# Minibinder variants against a Nudix hydrolase domain-containing protein

The target is a Nudix hydrolase domain-containing protein from Streptophyta.

Target sequence: METGEKATPKVAVVVFVIKGKSVLLGKRRSSIGHSTFALPGGHLEFGESFEECAAREVMEETGLEIEKTTLLTVTNNVFNEAPKPSHYVTVFMRATLVDSSQEPRNMEPEKCEGWDWFDWLNLPTPLFWPLEKMAKSGFSPFEE

Starting binder: QRRLTAADRRQMKAQVDAFRRLVREVERKKDPGVSVEFPYLMLMSDGGVRERTLRSSARARSPGYQRYLRAFLDRMEENLRRELAQ

The two are predicted to dock like this:
């Protein structure tokens, strides 16, 4: 996610790509959340559904094709730190792989160090703070 | 879900060619409102094939959407090349 130049809310879609009891995480290289583990995702573009954005961002970042995409929850995240404030409405989706044997590729190495599967009950540290907040709240992407 | 046939291979080649033409048209056109609906055969890791449809209501000419279509084409071409190599 990128910090905007003005204090205008932006919508991000991020995806819990599920395989067994694991989720797909990658270590960020972006200035925001540098060296923390985060879900694949990005900005919702005009005219996209949440499912379309989820599929696009996962394909662009990992080369994976997903299916069974569903909405889990939405968070409202305001980040007031210098040098610029940001405000993201973050839509959390869940999805599974069309081909469960397909491995992720690091399609945007300037933004991410790579992608790996992590058991939800044994997550890596540090997590990107929106995900850390959810994990500490008792949220689970496997419920329901 | 089903096994790959010789007819499936021919169809995959034709679909890659057709999708390449679609991507080139999207990249060159100035009409931003075109939806994409493209049926294709997906080669599965177990050697089988699954019928799928790429569907999007996003504006075809947005920079993000064009990147998505290009990435999707690159994957289709890679899969076909791998299949033809064996």
């Amino acid at each position: 996610m990128e910090t905007g130049e003005k204090a205008t809310p932006k919508v991000a879609v991020v995806v819990f790509v599920i395989k067994g009891k694991s989720v797909l995480l990658g270590k960020r290289r972006s200035s925001i959340g540098h060296s923390t583990f985060a879900l694949p995702g990005g900005h919702l573009e005009f005219g996209e559904s949440f499912e379309e954005c989820a599929a696009r961002e996962v394909m662009e970042e990992t080369g994976l094709e997903i299916e069974k995409t569903t909405l889990l929850t939405v968070t409202n995240n305001v980040f007031n730190e210098a040098p610029k404030p940001s405000h993201y409405v973050t839509v959390f989706m869940r999805a599974t792989l069309v081909d469960s044997s397909q491995e992720p590729r690091n399609m945007e190495p300037e933004k991410c160090e790579g992608w790996d599967w992590f058991d939800w009950l044994n997550l890596p540290t540090p997590l990107f703070w929106p995900l850390e907040k959810m994990a500490k709240s008792g949220f689970s992407p496997f419920e329901e | 879900q089903r096994r790959l046939t010789a007819a499936d291979r021919r169809q995959m080649k034709a679909q890659v060619d057709a999708f390449r033409r679609l991507v080139r048209e999207v990249e060159r056109k100035k009409d931003p409102g075109v939806s994409v609906e493209f049926p294709y055969l997906m080669l599965m890791s177990d050697g089988g094939v699954r019928e799928r449809t790429l569907r999007s209501s996003a504006r075809a000419r947005s920079p993000g959407y064009q990147r998505y279509l290009r990435a999707f084409l690159d994957r289709m071409e890679e899969n076909l090349r791998r299949e033809l190599a064996q």

Every structure and change in binding described here is a prediction, and none has been measured.

## Round 1: R50S, S57T, E78Q

Together, R50S, S57T and E78Q send computed binding far down, so the starting design remains the reference. On the binder's second strand, Arg50 salt-bridges target Glu67 and Ser57 hydrogen-bonds to target Glu52, while Glu78 in its second helix pairs with target Arg105. The variant has no reliable pose. Losing the charge pairs is a plausible cause, but no single mutation can be blamed.

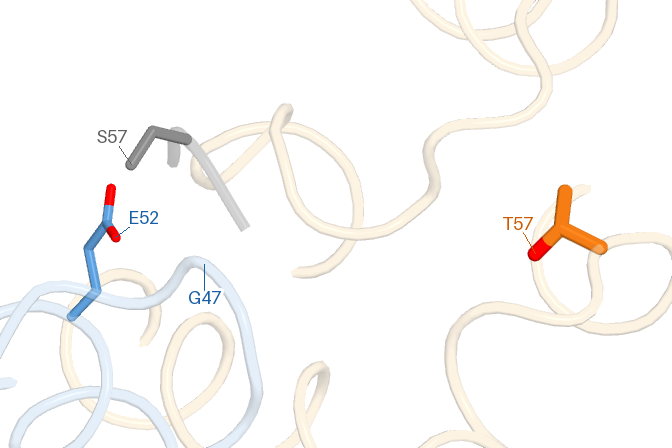
S57T on the reference pose near target Gly47 and Glu52, with the old side chain gray, the new one orange and target residues blue. The close-ups each come from a single predicted structure, whose polar contacts are dashed; the text follows the consensus of the predictions, so the two can differ.

## Round 2: S62N

With the loop mutation S62N, the design is more likely to bind, by the model, and becomes the reference. Serine and asparagine both merely graze target Glu45, so the local contact does not explain the gain. Nearby, binder Tyr68 now meets target Glu60 and binder Ala71 meets target Met59, suggesting a better-seated second helix.

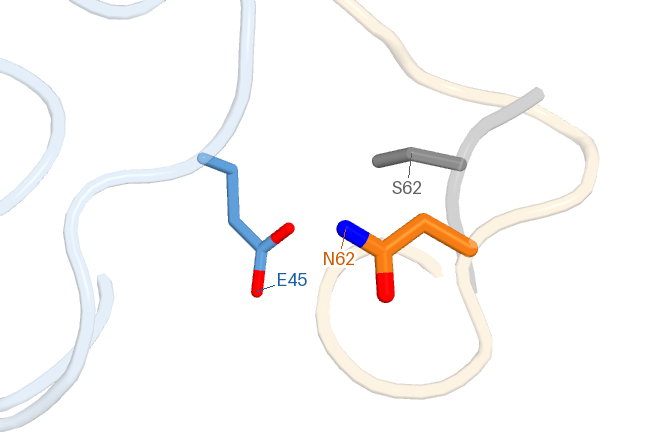
S62N beside target Glu45.

## Round 3: R52M, R55V, F72W

R52M, R55V and F72W are expected to hurt badly and are dropped. Arg52, on the binder's second strand, bridges target Glu65 and Glu67, which methionine cannot do, whereas Arg55 only brushes target Glu52. In the second helix, tryptophan may crowd the spot Phe72 occupies against target Met59 and Glu65. The variant cannot be placed confidently, and these effects are not separable.

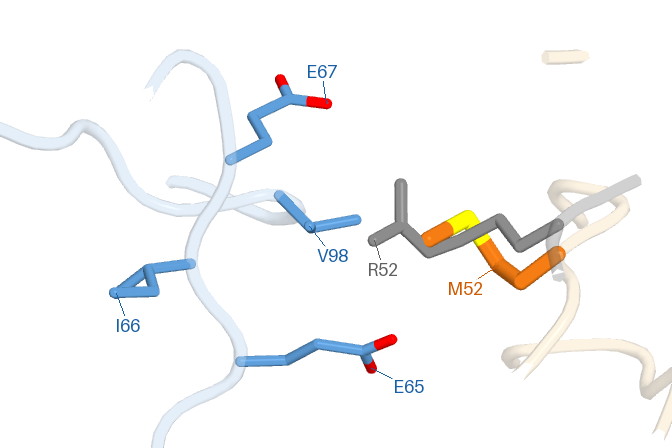
R52M with target Glu65, Ile66, Glu67 and Val98.

## Round 4: F72K

F72K alone lowers computed binding sharply, and the reference stands. The lysine forms a salt bridge with target Glu65 but gives up the ring's packing against target Met59, which also loses its contact with binder Arg75. Even on this acidic surface, nonpolar cover for Met59 seems worth more than another charge pair.

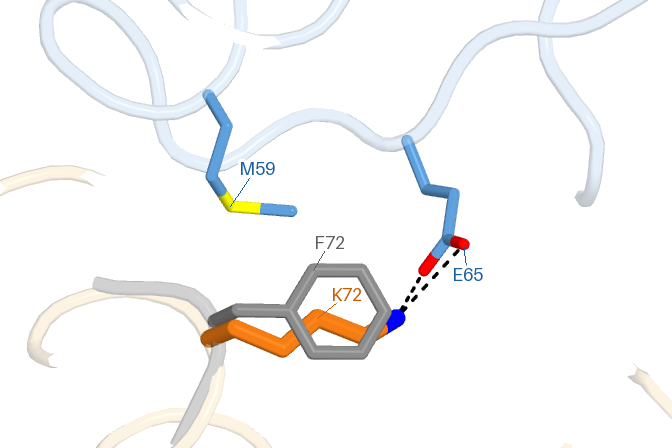
F72K with target Met59 and Glu65.

## Round 5: G64K, A71L, F72M

G64K, A71L and F72M, all in the second helix, raise computed binding and are carried forward. Lys64 reaches target Glu45, Leu71 lies against target Glu60, and Met72 preserves the contact with target Met59 that lysine lost. Binder Arg52 also gains a hydrogen bond to the backbone of target Ile66. The credit belongs to the set.

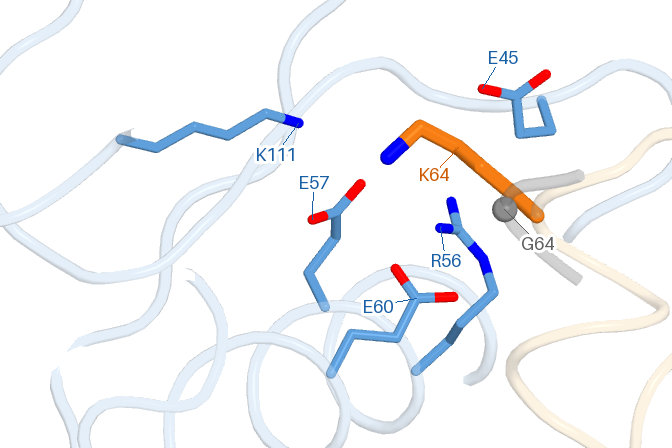
G64K among target Glu45, Arg56, Glu57, Glu60 and Lys111.

## Round 6: G33L

G33L is expected to help and joins the reference. The glycine, on the binder's first strand, makes no lasting contact, while leucine just reaches target Phe46 and Gly47. A little nonpolar cover for that loop may be the benefit, although the contact is light and binder Ser57 loses a hydrogen bond to target Glu52.

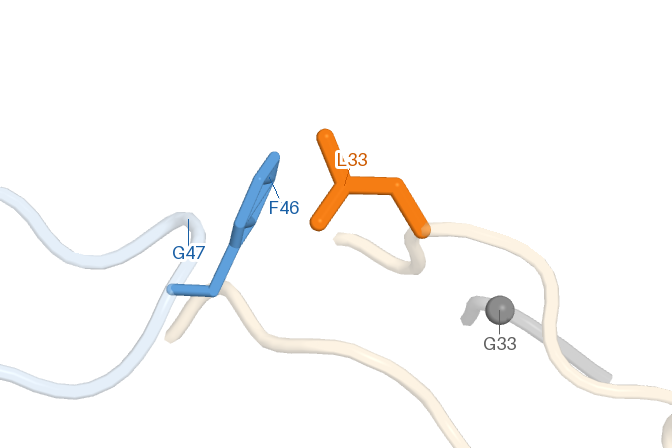
G33L beside target Phe46 and Gly47.

## Round 7: L33F

After L33F, computed binding is about level, so leucine stays. The ring sits more fully against target Phe46 and Gly47, but binder Leu71 loses its packing with target Met59, and the two changes may cancel.

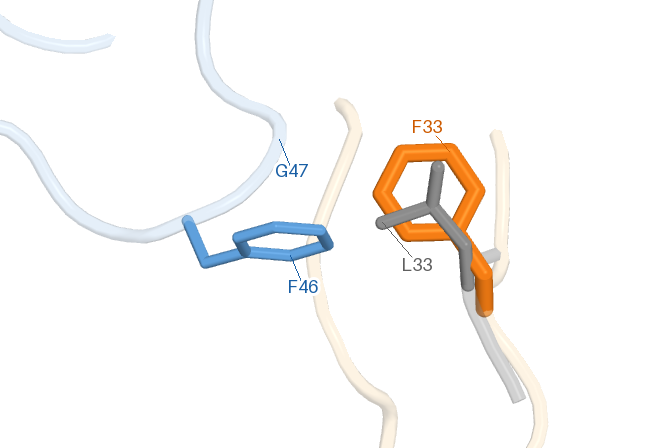
L33F beside target Phe46 and Gly47.

## Round 8: S57L

S57L makes the design far less likely to bind, by the model, and is rejected. The backbone of binder Ser57 hydrogen-bonds to target Glu52 and to the backbone of target Glu48, holding the second strand close. Leucine yields no dependable pose, probably because so close and polar an approach leaves little room for a bulky, greasy side chain.

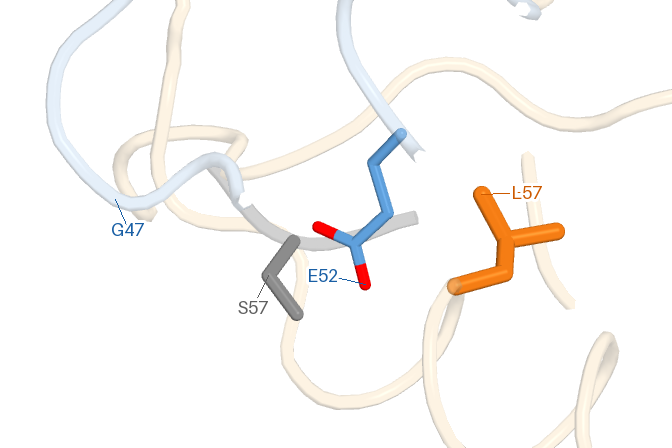
S57L on the reference pose, with target Gly47 and Glu52.

## Round 9: R59F

R59F is expected neither to help nor to hurt, and the reference keeps arginine. Either side chain at this second-strand position rests against target Phe46, which suggests that the contact depends on side-chain surface more than on charge.

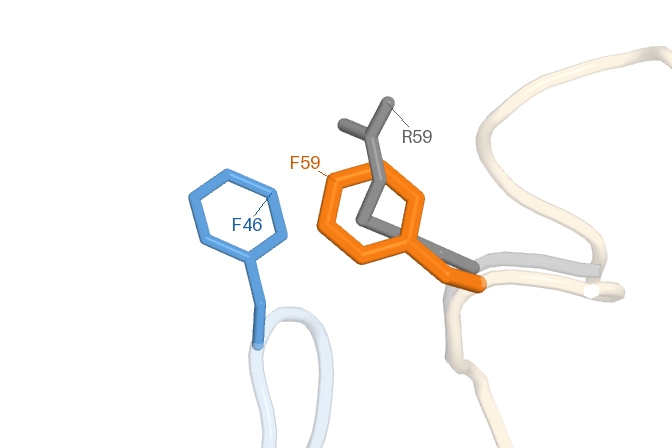
R59F beside target Phe46.

## Round 10: R50D

With R50D, computed binding falls steeply, and Arg50 is retained. The arginine pairs with target Glu67 and leans on target Val98. The variant has no trustworthy pose, but aspartate would presumably lose both contacts and bring a negative charge toward the glutamate.

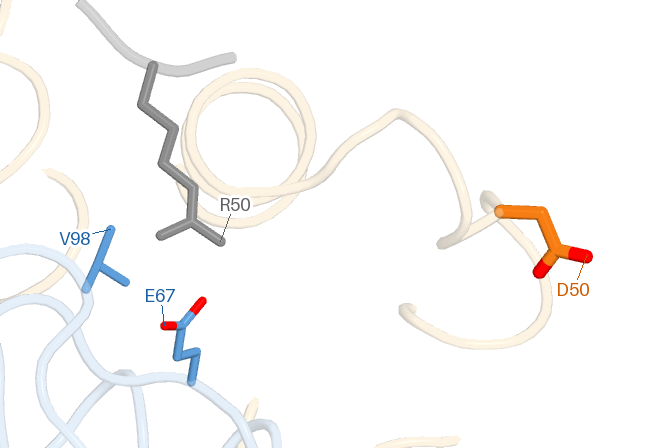
R50D on the reference pose, with target Glu67 and Val98.

## Round 11: R52L, K64H, Y68G

Combining R52L, K64H and Y68G is expected to hurt greatly, and none is kept. In the reference, Arg52 engages target Glu65, Glu67 and the Ile66 backbone, Lys64 salt-bridges target Glu45, and Tyr68 lies across target Arg56 and Met59. The model finds no convincing placement, likely because strand and helix lose their holds together.

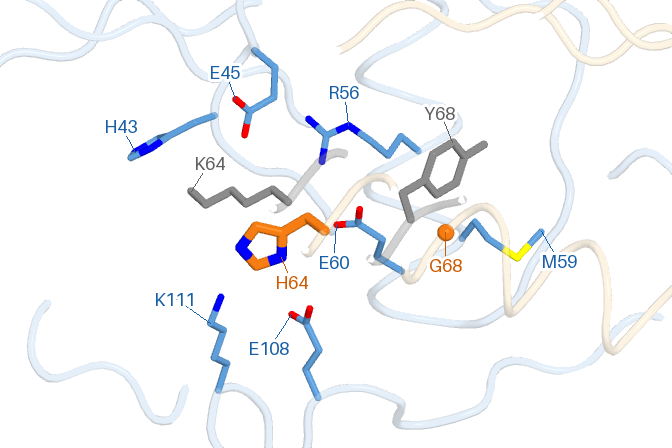
K64H and Y68G with target residues including Glu45, Arg56, Met59 and Glu60.

## Round 12: M42R, Y68K

M42R with Y68K drives computed binding far down, leaving the reference unchanged. On the first strand, Arg42 trades methionine's contact with target Val98 for salt bridges to target Glu65 and Asp99 and a hydrogen bond to Gln102. Lys68 still meets target Arg56, but neither it nor binder Met72 covers target Met59. As in round 4, new charge pairs apparently fail to repay lost packing, though either mutation could be responsible.

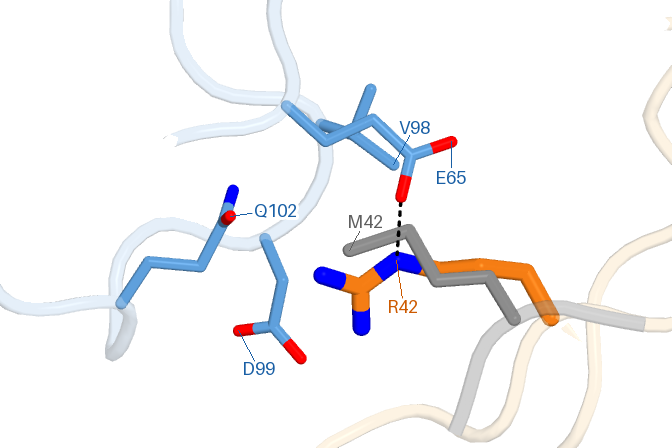
M42R with target Glu65, Val98, Asp99 and Gln102.

## Round 13: M42A

M42A leaves the design about as likely to bind, by the model, and is not adopted. Alanine gives up methionine's packing against target Glu65 and Val98, so those contacts appear dispensable.

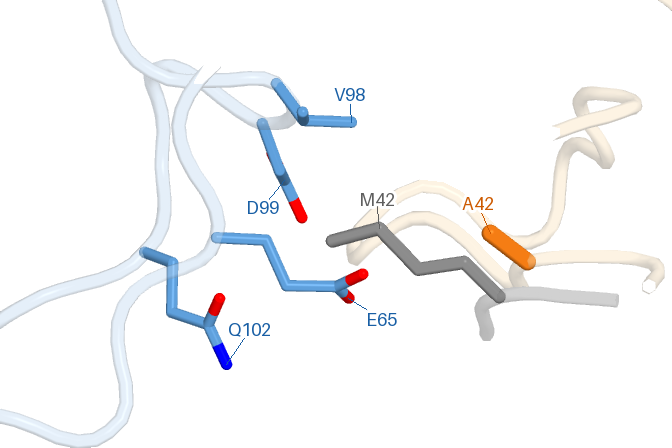
M42A with target Glu65, Val98, Asp99 and Gln102.

## Round 14: R50L, R59P

R50L and R59P bring a large drop in computed binding and are discarded. Leucine cannot replace the salt bridge to target Glu67, and proline may distort the second strand where it meets target Phe46. Both are inferences, since the variant's pose is uncertain.

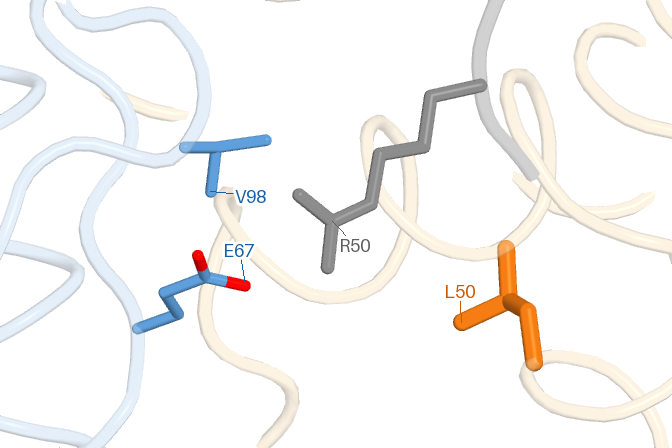
R50L on the reference pose, with target Glu67 and Val98.

## Round 15: M42G, M44T

The first-strand pair M42G and M44T is expected to hurt severely, so both methionines stay. Gly42 makes no stable contact, and Thr44 only skims target Asp99, where Met44 lies against both Val98 and Asp99. Binder Ser45 also loses its hydrogen bonds to Asp99. The tolerance of M42A points toward position 44, but glycine could itself loosen the strand.

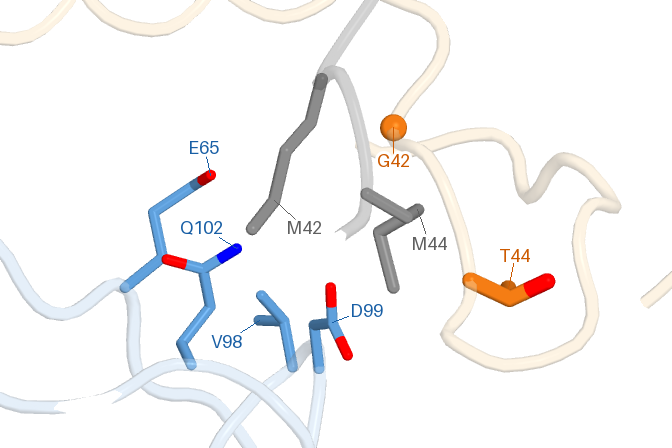
M42G and M44T with target Glu65, Val98, Asp99 and Gln102.

## Round 16: R50G, R52M, R59K

With R50G, R52M and R59K, the design is much less likely to bind, by the model, and the reference holds. Lys59 still meets target Phe46 and Met52 still meets target Val98, but Gly50 loses contact. The strand's salt bridges to target Glu65 and Glu67 and its hydrogen bond to Ile66 are gone, which is the likeliest cause.

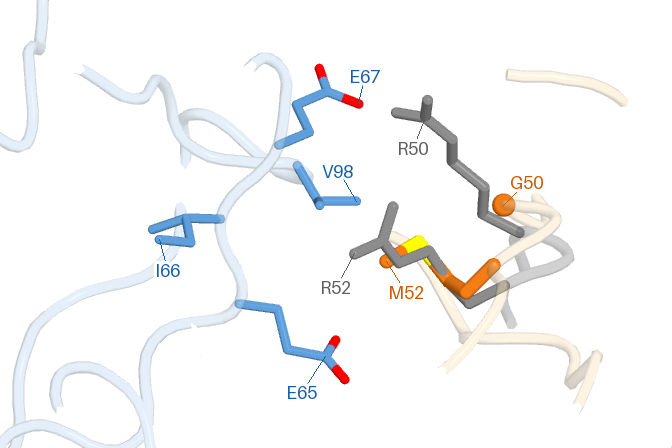
R52M and R50G with target Glu65, Ile66, Glu67 and Val98.

## Round 17: V26L

V26L makes no real difference to computed binding and is left out. This position in the binder's first helix has no persistent contact with the target as either valine or leucine.

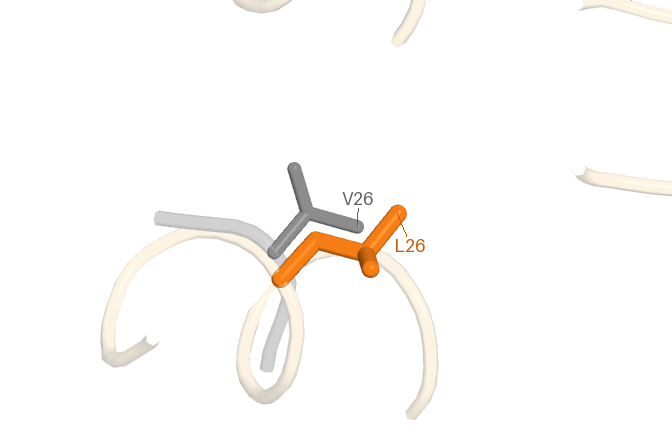
V26L, with no target residue near enough to draw.

## Round 18: K29A, A58G

When K29A and A58G are combined, computed binding goes up, giving a new reference. Loop position 29 stays off the target, and second-strand position 58 grazes target Phe46 before and after. However, binder Leu33 now settles against target Gly47, and binder Ser57 regains its hydrogen bond to target Glu52. Glycine may let the strand fit more closely, but neither mutation is tested alone.

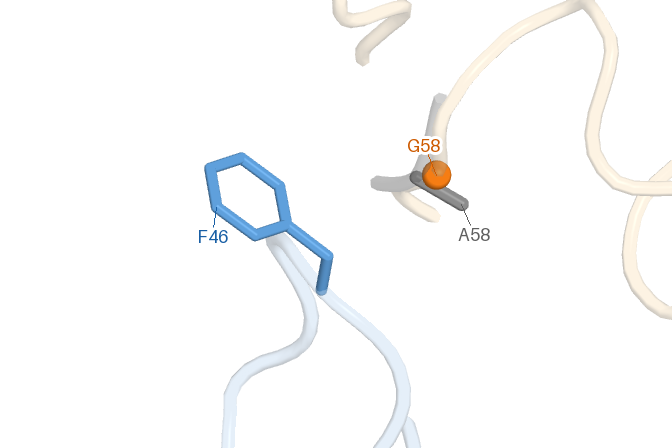
A58G beside target Phe46.

## Round 19: K64G

The reversion K64G holds computed binding roughly steady, and lysine is kept. In this reference, Lys64 has only glancing contact with target Glu45 and Glu60. Glycine still brushes Glu60, and binder Asn62 loses its hydrogen bond to Glu45 at no evident cost, so that edge seems secondary.

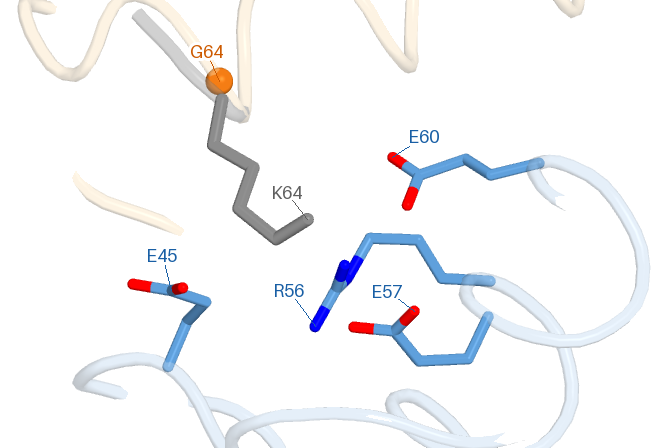
K64G with target Glu45, Arg56, Glu57 and Glu60.

## The best design and what the target wants

The round 18 variant ranks highest and is far more likely to bind than the start, by the model. It carries K29A, G33L, A58G, S62N, G64K, A71L and F72M, and its interface is predicted with confidence.

Final binder: QRRLTAADRRQMKAQVDAFRRLVREVERAKDPLVSVEFPYLMLMSDGGVRERTLRSSGRARNPKYQRYLRLMLDRMEENLRRELAQ

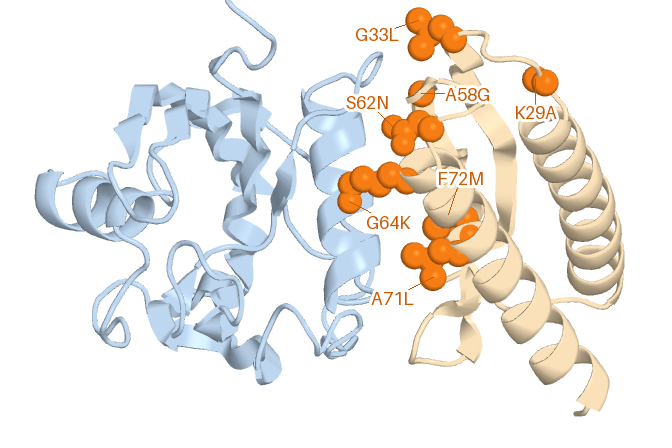
The final complex, with the target pale blue, the binder pale orange and side chains that differ from the start as orange spheres.

The predictions favor arginines at binder positions 50 and 52, facing target Glu67 and Glu65 and lying against Val98. They also favor largely nonpolar cover for target Met59, supplied by binder Tyr68, Leu71 and Met72 with help from Arg75. Binder Met44 and Ser45 appear worth keeping beside target Asp99, as do a small polar residue at 57 facing target Glu52 and a hydrophobic one at 33 near target Phe46 and Gly47.

There is more latitude at binder positions 42, 59 and 64, which accept alanine, phenylalanine and glycine respectively. The predictions argue against an acid at 50, bulk at 57, removing the arginine salt bridges, and trading the packing around target Met59 for lysines, however inviting the acidic surface looks.